# Fitting a minibinder to a rhodanese domain

This site on the rhodanese domain of Azotobacter vinelandii thiosulfate sulfurtransferase poses a mixed chemical problem. Tryptophans and glycine-rich stretches lie among charged side chains, beside a strand edge, so a binder has to cover nonpolar surface while leaving polar groups with partners or water.

Target sequence: SAPELILVDLTSAARYAEGHIPGARFVDPKRTQLGQPPAPGLQPPREQLESLFGELGHRPEAVYVVYDDEGGGWAGRFIWLLDVIGQQRYHYLNGGLTAWLAEDRPLSR

The starting minibinder, 73 residues long: NLIIKLSIEEKVELYERFFEIIADEAFKEGASPEEIIEDLKNEIEKHPDFSEKEKEGLIEDLKEIVEEVKKRQ

Structure prediction before any mutation:
């Protein structure tokens, strides 16, 4: 069977609902952080990461494609977490949602 | 062209954009530059794929980014 593609949208709940790349799964960027001030940039605890990747259907053979609408900062953070869990099968959507829209490509709601 | 496999340099560019986003958010929550740098430095040190030289470079970039973001506050 074909490898499972996990397409990750790291924009916002509102932006995702307005239109996202077909097949994309929304991940709130806050889920990539510990989320307790004043703890800027700290990783979430292992249990939170396991929940997140479990929800996405993570498997070793999966291939990730990630994008955001913040110039790649949240996509980069998600890729950071993929490195932490040992996943090497990932790609970045160059230019994010902005580039997708500029090329007049389809969206889903 | 649209979907790319990232080089190390391209990953660093994305991570530095992340540092900008986090520093801006942290300053709005009242964090000091020292707190932001220390937390993100610790995350860099733990990253499994960076060489020691790459970690040094990222930490220097982080310090510069935090100072630049502070000026915009």
């Amino acid at each position: 069977s074909a490898p499972e593609l996990i397409l990750v949208d790291l924009t916002s709940a509102a932006r995702y609902a307005e239109g996202h790349i077909p097949g994309a799964r929304f991940v709130d960027p806050k889920r990539t952080q510990l989320g307790q001030p004043p703890a800027p940039g700290l990783q979430p605890p292992r249990e939170q990461l396991e929940s997140l990747f479990g929800e996405l259907g993570h498997r070793p053979e999966a291939v990730y494609v990630v994008y955001d609408d913040e110039g790649g900062g949240w996509a980069g953070r998600f890729i950071w977490l993929l490195d932490v869990i040992g996943q090497q099968r990932y790609h970045y959507l160059n230019g994010g949602l902005t580039a997708w829209l500029a090329e007049d490509r389809p969206l889903s709601r | 062209n649209l979907i790319i496999k990232l080089s190390i340099e391209e990953k660093v560019e994305l991570y530095e954009r992340f540092f900008e986003i986090i520093a801006d958010e942290a300053f709005k929550e009242g964090a000091s530059p020292e707190e932001i740098i220390e937390d993100l430095k610790n995350e860099i040190e733990k990253h499994p794929d960076f060489s020691e030289k790459e970690k040094e470079g990222l930490i220097e970039d982080l310090k510069e980014i935090v100072e630049e973001v502070k000026k915009r506050q």

All structures and outcomes here are computed predictions, and none comes from an experiment. Each mutant is made from, and compared with, the best design so far, called the parent.

## 1. Positions 39 and 47

Tryptophan in place of binder Asp39 and methionine in place of His47 leave predicted affinity about level. Trp39, on the second helix, trades target Leu42 for Pro38, Ala39 and Pro40. Met47, in the following loop, stays against target Trp80 but loses histidine's hydrogen bond to target Asp83. These exchanges may offset each other, and the parent stays.

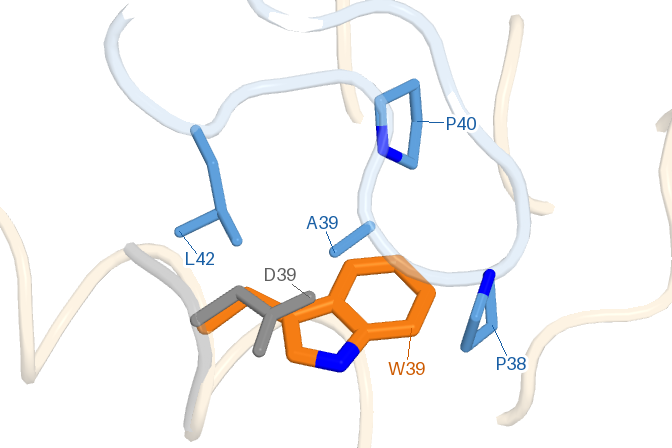
Tryptophan in place of binder Asp39, with the old side chain gray, the new one orange, and target Pro38, Ala39, Pro40 and Leu42 blue. In every panel, a dashed line is a polar contact in that particular model; the text counts only contacts that most of the models share.

## 2. Positions 15, 18 and 43

With phenylalanine in place of binder Tyr15, methionine in place of Phe18 and glutamine in place of Glu43, no real change in binding is predicted. On the first helix, Phe15 lacks the hydroxyl that bonded to target Asp83 but reaches Ile79, while Met18 leaves target Trp74 for Trp80. The new glutamine hydrogen-bonds to target Arg77 and the Gly41 backbone. None is carried forward.

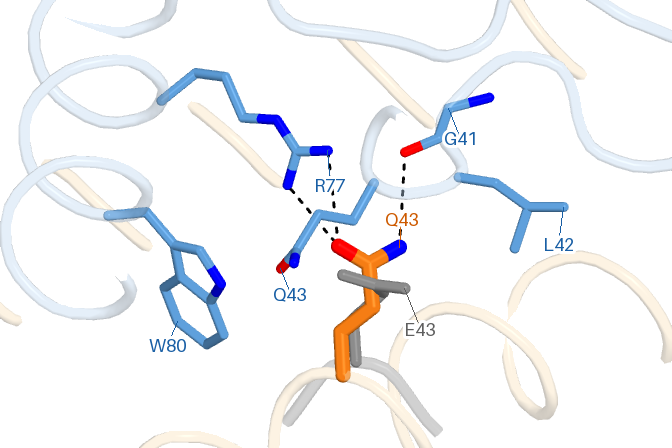
Glutamine in place of binder Glu43, with target Gly41, Leu42, Gln43, Arg77 and Trp80.

## 3. Positions 3 and 26

Tryptophan in place of binder Ile3 and valine in place of Ala26 give a large predicted loss. Trp3, on the binder's strand, meets target Leu7 and Val65 instead of His91, and neighboring Ile4 no longer rests against target Tyr92. Val26 loses alanine's contact with target Pro40. The bulky indole may displace the strand, though valine, a poorer helix former than alanine, could share the blame.

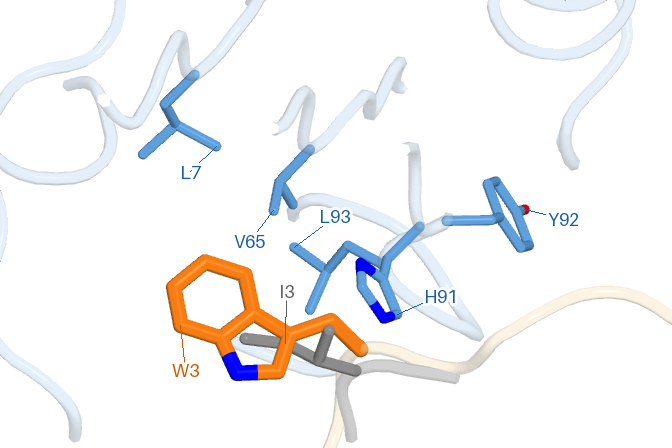
Tryptophan in place of binder Ile3, near target Leu7, Val65 and His91.

## 4. Positions 18 and 35

Methionine in place of binder Phe18, with glutamine in place of Glu35, is expected to reduce affinity. The phenyl ring lay among target Gln33, Gly73, Trp74 and Arg77, whereas methionine gives up Gln33 and Trp74 for Gly76 and Trp80. Binder Ile22 also leaves target Trp74. Thinner coverage of that indole may outweigh Gln35's new hydrogen bond to the backbone of target Pro38.

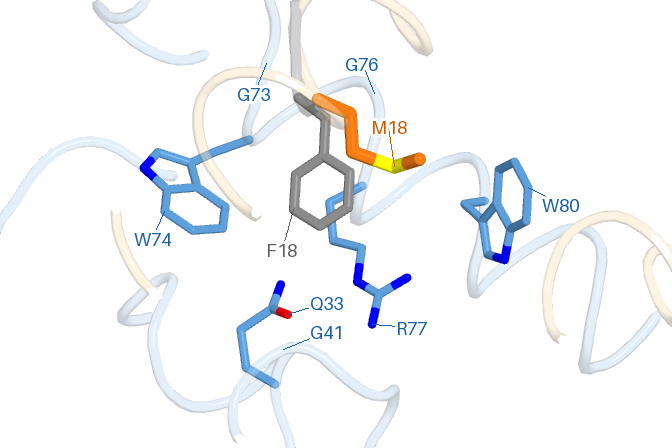
Methionine in place of binder Phe18, among target Gln33, Gly73, Trp74, Arg77 and Trp80.

## 5. Positions 2 and 43

Predicted affinity falls with phenylalanine in place of binder Leu2 and valine in place of Glu43. Leucine nestled against target Leu93, Trp100 and Arg105, but phenylalanine sits by target Pro3 and Val63. The strand appears to slip, as Ile4 loses its backbone pairing with target Tyr92 and Ile3 pairs with target Tyr90. Val43 also lacks glutamate's hydrogen bond to the target backbone.

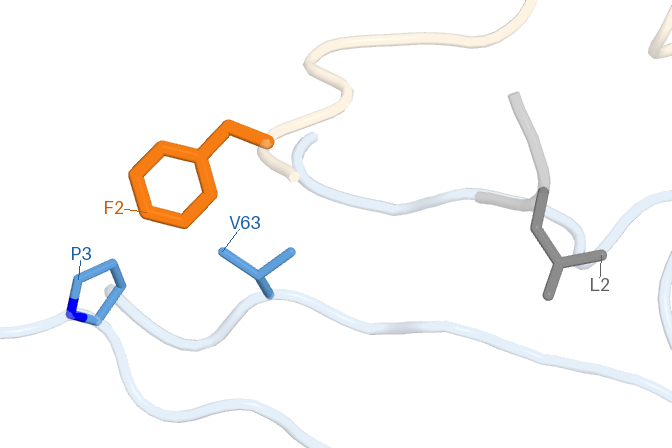
Phenylalanine in place of binder Leu2, beside target Pro3 and Val63, with the old binder laid onto the new pose.

## 6. Positions 25 and 43

The mutant with glutamine in place of both binder Glu25 and Glu43 is expected to bind much like the parent, which stays. Glu25 only grazed target Trp74, while Gln25 lies against it and hydrogen-bonds to target Gln33. Binder Gln43 again bonds to target Arg77 and the Gly41 backbone. Neutral amides seem adequate at these positions.

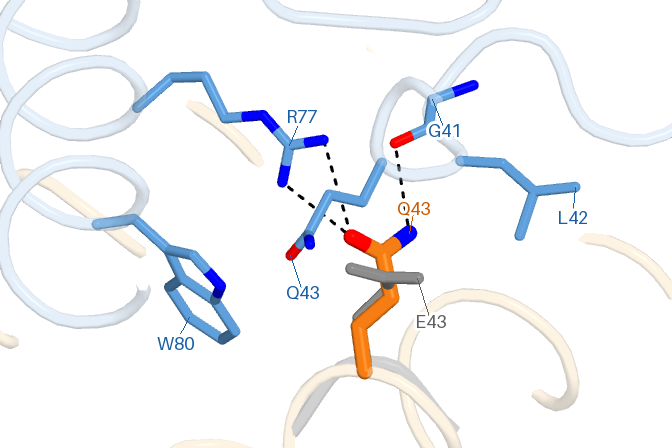
Glutamine in place of binder Glu43, facing target Gly41, Leu42 and Arg77.

## 7. Positions 1, 17 and 44

Leucine in place of binder Asn1, lysine in place of Arg17 and phenylalanine in place of Ile44 are predicted to diminish binding sharply. Arg17, on the first helix, held target Glu70 by a salt bridge and a hydrogen bond to its backbone. Lysine, lacking the broad guanidinium group, bonds to the backbone of target Gly71 instead.

Leu1 reaches target Leu93 and Trp100 while Leu2 loses its pairing with target Asn94, so the strand is also a suspect. Phe44 keeps isoleucine's contact with target Trp80.

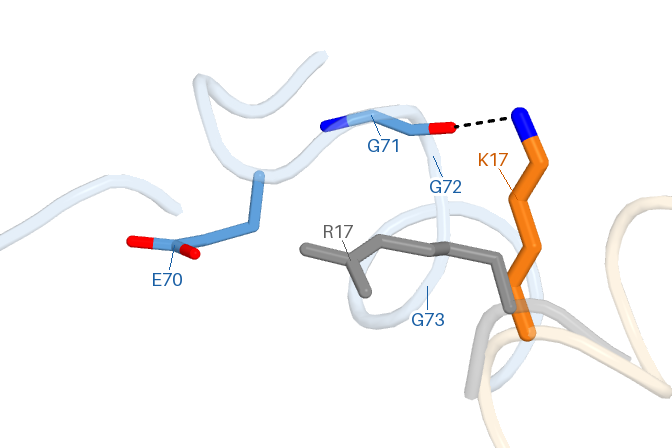
Lysine in place of binder Arg17, beside target Glu70 and Gly71 to Gly73.

## 8. Positions 2 and 39

Asparagine in place of both binder Leu2 and Asp39 makes little predicted difference, so neither is kept. Asn2 surrenders leucine's contacts with target Leu93, Trp100 and Arg105 but preserves backbone pairing with target Asn94. Compensation may come from binder Asn1, now hydrogen-bonded to target Glu103, and from Asn39, bonded to the backbone of target Pro40.

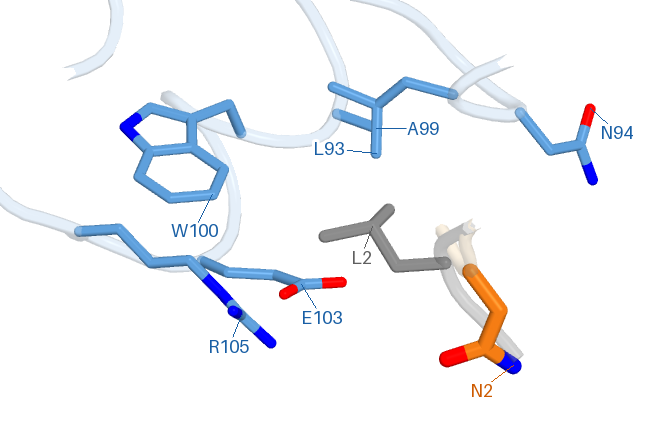
Asparagine in place of binder Leu2, near target Leu93, Asn94, Trp100 and Arg105.

## 9. Positions 18, 39 and 49

Predicted affinity holds steady with glutamate in place of binder Phe18, alanine in place of Asp39 and glycine in place of Asp49. Glu18 forms a salt bridge with target Arg77, the alanine still touches target Leu42, and Gly49 removes a negative charge near target Asp83. These apparent benefits may be cancelled by binder Arg17 letting go of target Glu70. The parent stays.

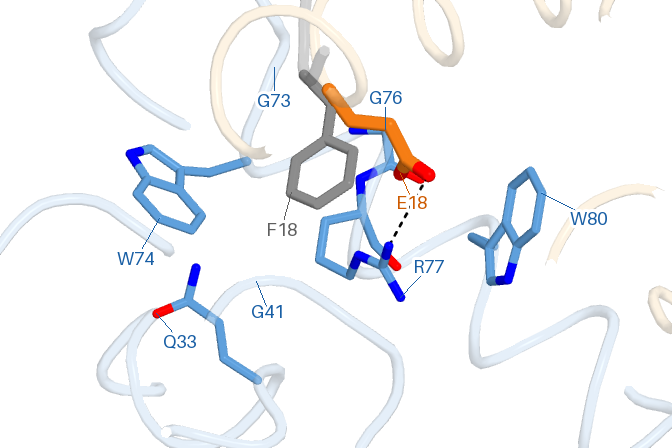
Glutamate in place of binder Phe18, with target Gly76, Arg77 and Trp80.

## 10. Positions 18, 22 and 49

A mutant carrying methionine in place of binder Phe18, leucine in place of Ile22 and alanine in place of Asp49 is expected to be a weaker binder. Met18 shifts toward target Trp80, Leu22 covers target Gln33, Gly41, Trp74 and Arg77, and Ala49 removes the like charge beside target Asp83. These local contacts don't explain the loss. Farther away, Ile4 slips off target Tyr92 and Ala26 off target Pro40, which may matter more.

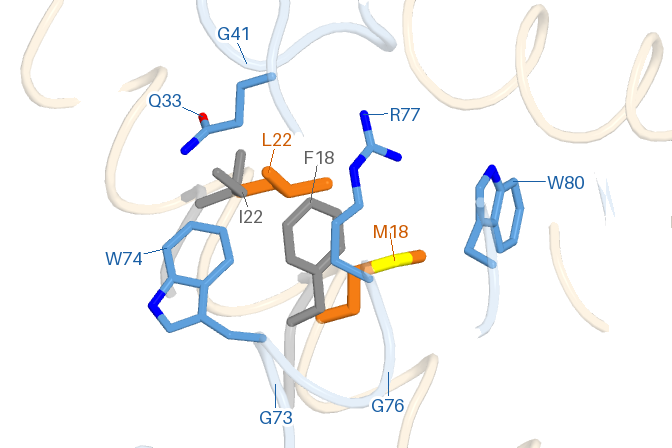
Methionine and leucine in place of binder Phe18 and Ile22, among target Gln33, Trp74, Arg77 and Trp80.

## 11. Positions 4, 47 and 49

Lysine in place of binder Ile4, phenylalanine in place of His47 and asparagine in place of Asp49 amount to a predicted tie and are set aside. Lys4 no longer leans on target Tyr92 but retains their backbone pairing. Phe47 covers target Trp80, Asp83 and Val84 without histidine's hydrogen bond to Asp83, a role that Asn49 appears to take over.

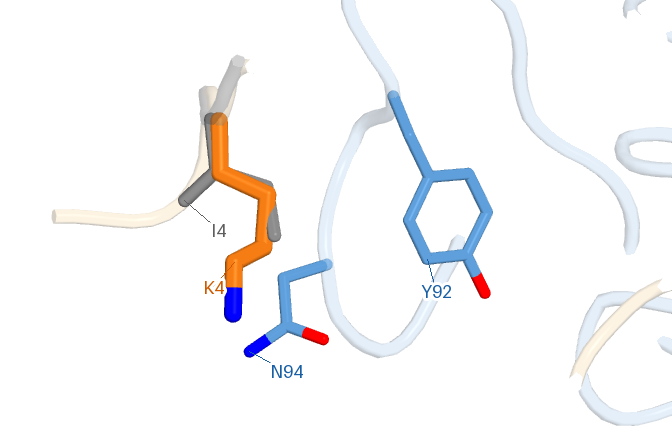
Lysine in place of binder Ile4, alongside target Tyr92 and Asn94.

## 12. Positions 1 and 15

Serine in place of binder Asn1 and phenylalanine in place of Tyr15 are predicted to boost binding, and this mutant becomes the parent. Ser1 has no persistent target contact, and asparagine had hardly any. Phe15 keeps target Gly76 and Trp80, exchanging the hydrogen bond to Asp83 for contact with Ile79. A nonpolar ring may suit this patch, but neither mutation is tested alone, and mutant 2 contained Phe15 without benefit.

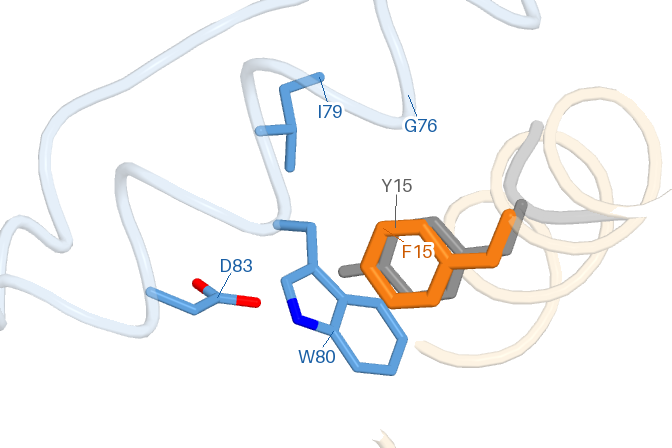
Phenylalanine in place of binder Tyr15, with target Gly76, Ile79, Trp80 and Asp83.

## 13. Positions 15, 18 and 27

Tyrosine in place of binder Phe15, methionine in place of Phe18 and leucine in place of Phe27 leave expected affinity about the same. Tyr15 regains target Asp83 and loses Ile79, Met18 again swaps target Trp74 for Trp80, and position 27 stays off the interface. The parent is retained, though the tie cautions against crediting Phe15 too heavily.

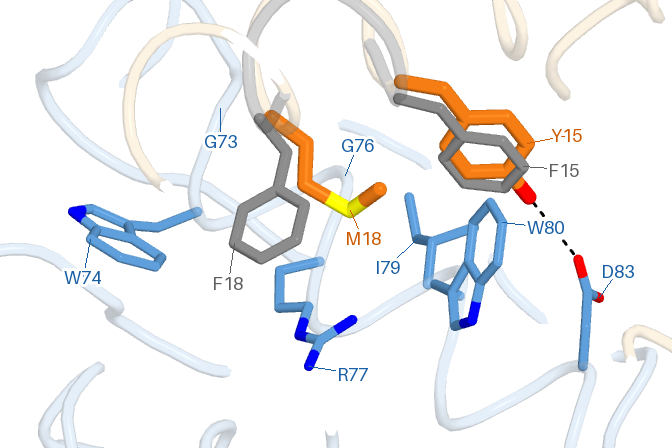
Methionine and tyrosine in place of binder Phe18 and Phe15, near target Trp74, Ile79, Trp80 and Asp83.

## 14. Positions 18, 22 and 47

Predicted affinity rises with methionine in place of binder Phe18, phenylalanine in place of Ile22 and tyrosine in place of His47, and all three are carried forward. In the parent, Ile22 touched only target Gly41. Phe22 also spans target Gln33, Trp74 and Arg77, while Met18 moves from target Trp74 to Trp80.

Positions 18 and 22 are a helical turn apart, so flexible methionine plausibly makes room for the new ring. Tyr47 retains histidine's contact with target Trp80 and hydrogen bond to Asp83, and may also contribute.

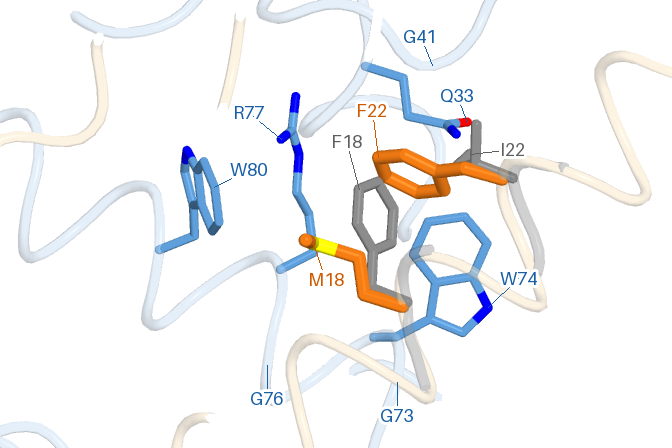
Methionine and phenylalanine in place of binder Phe18 and Ile22, among target Gln33, Gly41, Trp74, Arg77 and Trp80.

## 15. Positions 10, 35 and 43

Valine in place of binder Glu10, with glutamine in place of both Glu35 and Glu43, is predicted to be roughly neutral. Positions 10 and 35 have no lasting target contact before or after. Binder Gln43 replaces a salt bridge to target Arg77 with a hydrogen bond and also bonds to the backbone of target Gly41, apparently an even trade. The parent stays.

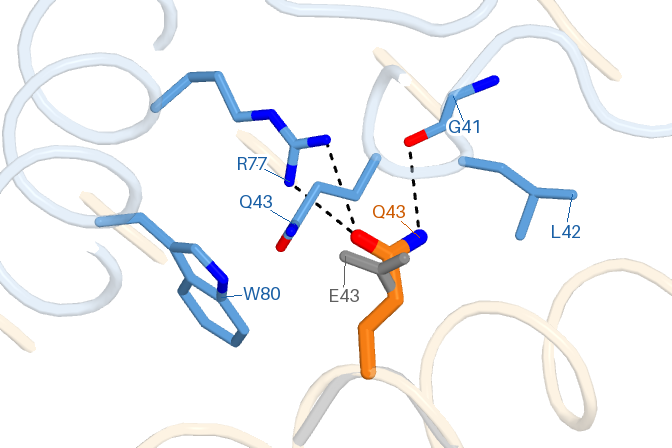
Glutamine in place of binder Glu43, beside target Gly41, Leu42 and Arg77.

## 16. Positions 4, 17 and 47

Lysine in place of each of binder Ile4, Arg17 and Tyr47 brings a predicted loss. Lys17 again abandons target Glu70 for Gly71. Unlike in mutant 11, Lys4 loses its pairing with target Tyr92, and Leu2 also parts from target Asn94. Lys47 stays on target Trp80 and forms a salt bridge with Asp83, seemingly too little to offset those disruptions.

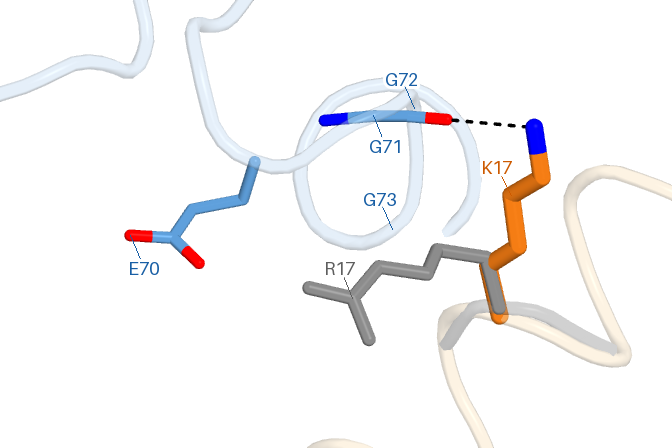
Lysine in place of binder Arg17, with target Glu70, Gly71 and Gly72.

## 17. Positions 2 and 6

Asparagine in place of binder Leu2 and proline in place of Leu6 are expected to enhance affinity slightly, making this the new parent. Asn2 sheds leucine's side-chain contacts but keeps the pairing with target Asn94, and Ser1 gains a hydrogen bond to target Arg105. Pro6 touches target Tyr90 rather than Tyr92 and may stiffen the link between strand and helix. The two contributions cannot be separated.

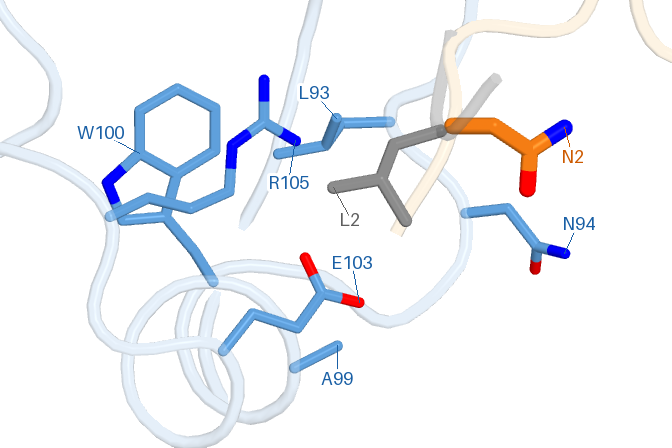
Asparagine in place of binder Leu2, near target Asn94, Trp100, Glu103 and Arg105.

## 18. Positions 1 and 22

Asparagine in place of binder Ser1 and isoleucine in place of Phe22 are predicted to diminish binding. Serine was by now hydrogen-bonded to target Glu103 and Arg105, whereas asparagine finds no stable partner. The smaller Ile22 keeps target Gln33 and Arg77 but misses Gly41 and Trp74. Either reversal could account for the loss.

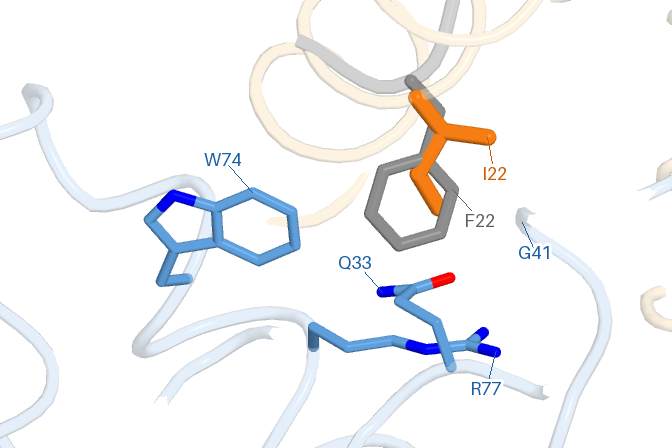
Isoleucine in place of binder Phe22, among target Gln33, Gly41, Trp74 and Arg77.

## What this target wants from a binder

The best design is mutant 17, expected to be a far stronger binder than the start. It carries the new residues Ser1, Asn2, Pro6, Phe15, Met18, Phe22 and Tyr47.

Final sequence: SNIIKPSIEEKVELFERMFEIFADEAFKEGASPEEIIEDLKNEIEKYPDFSEKEKEGLIEDLKEIVEEVKKRQ

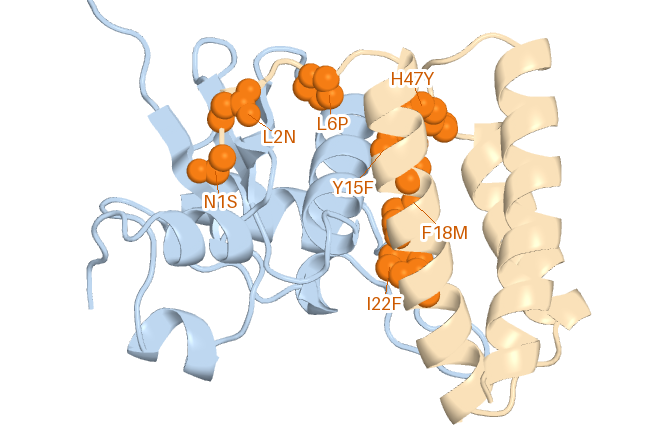
The whole final complex, with the target pale blue, the binder pale orange and side chains that differ from the start as orange spheres.

The predictions favor a short strand whose positions 2 and 4 pair with the backbone of target Asn94 and Tyr92. Keeping that register seems more important than nonpolar bulk, since position 2 can be leucine or asparagine. Just before it, a small polar residue can reach target Glu103 and Arg105.

On the first helix, they favor nonpolar side chains over the target's glycines and tryptophans: Leu14, an aromatic ring at 15, and Met18 together with Phe22. No mutant with Met18 improves on its parent without that ring. Around this core, binder Lys11 and Arg17 form salt bridges with target Asp83 and Glu70. Position 43 accepts glutamate or glutamine facing target Arg77, and the best design has a hydrogen-bonding ring at 47, against target Trp80 and Asp83.

The predictions argue against larger hydrophobic residues at positions 1 to 3, lysine at 17, and valine at 26 or 43, although each appears only alongside other mutations. They also give little reason to pursue an extra hydrogen bond or salt bridge at the expense of the strand pairing or the helical core.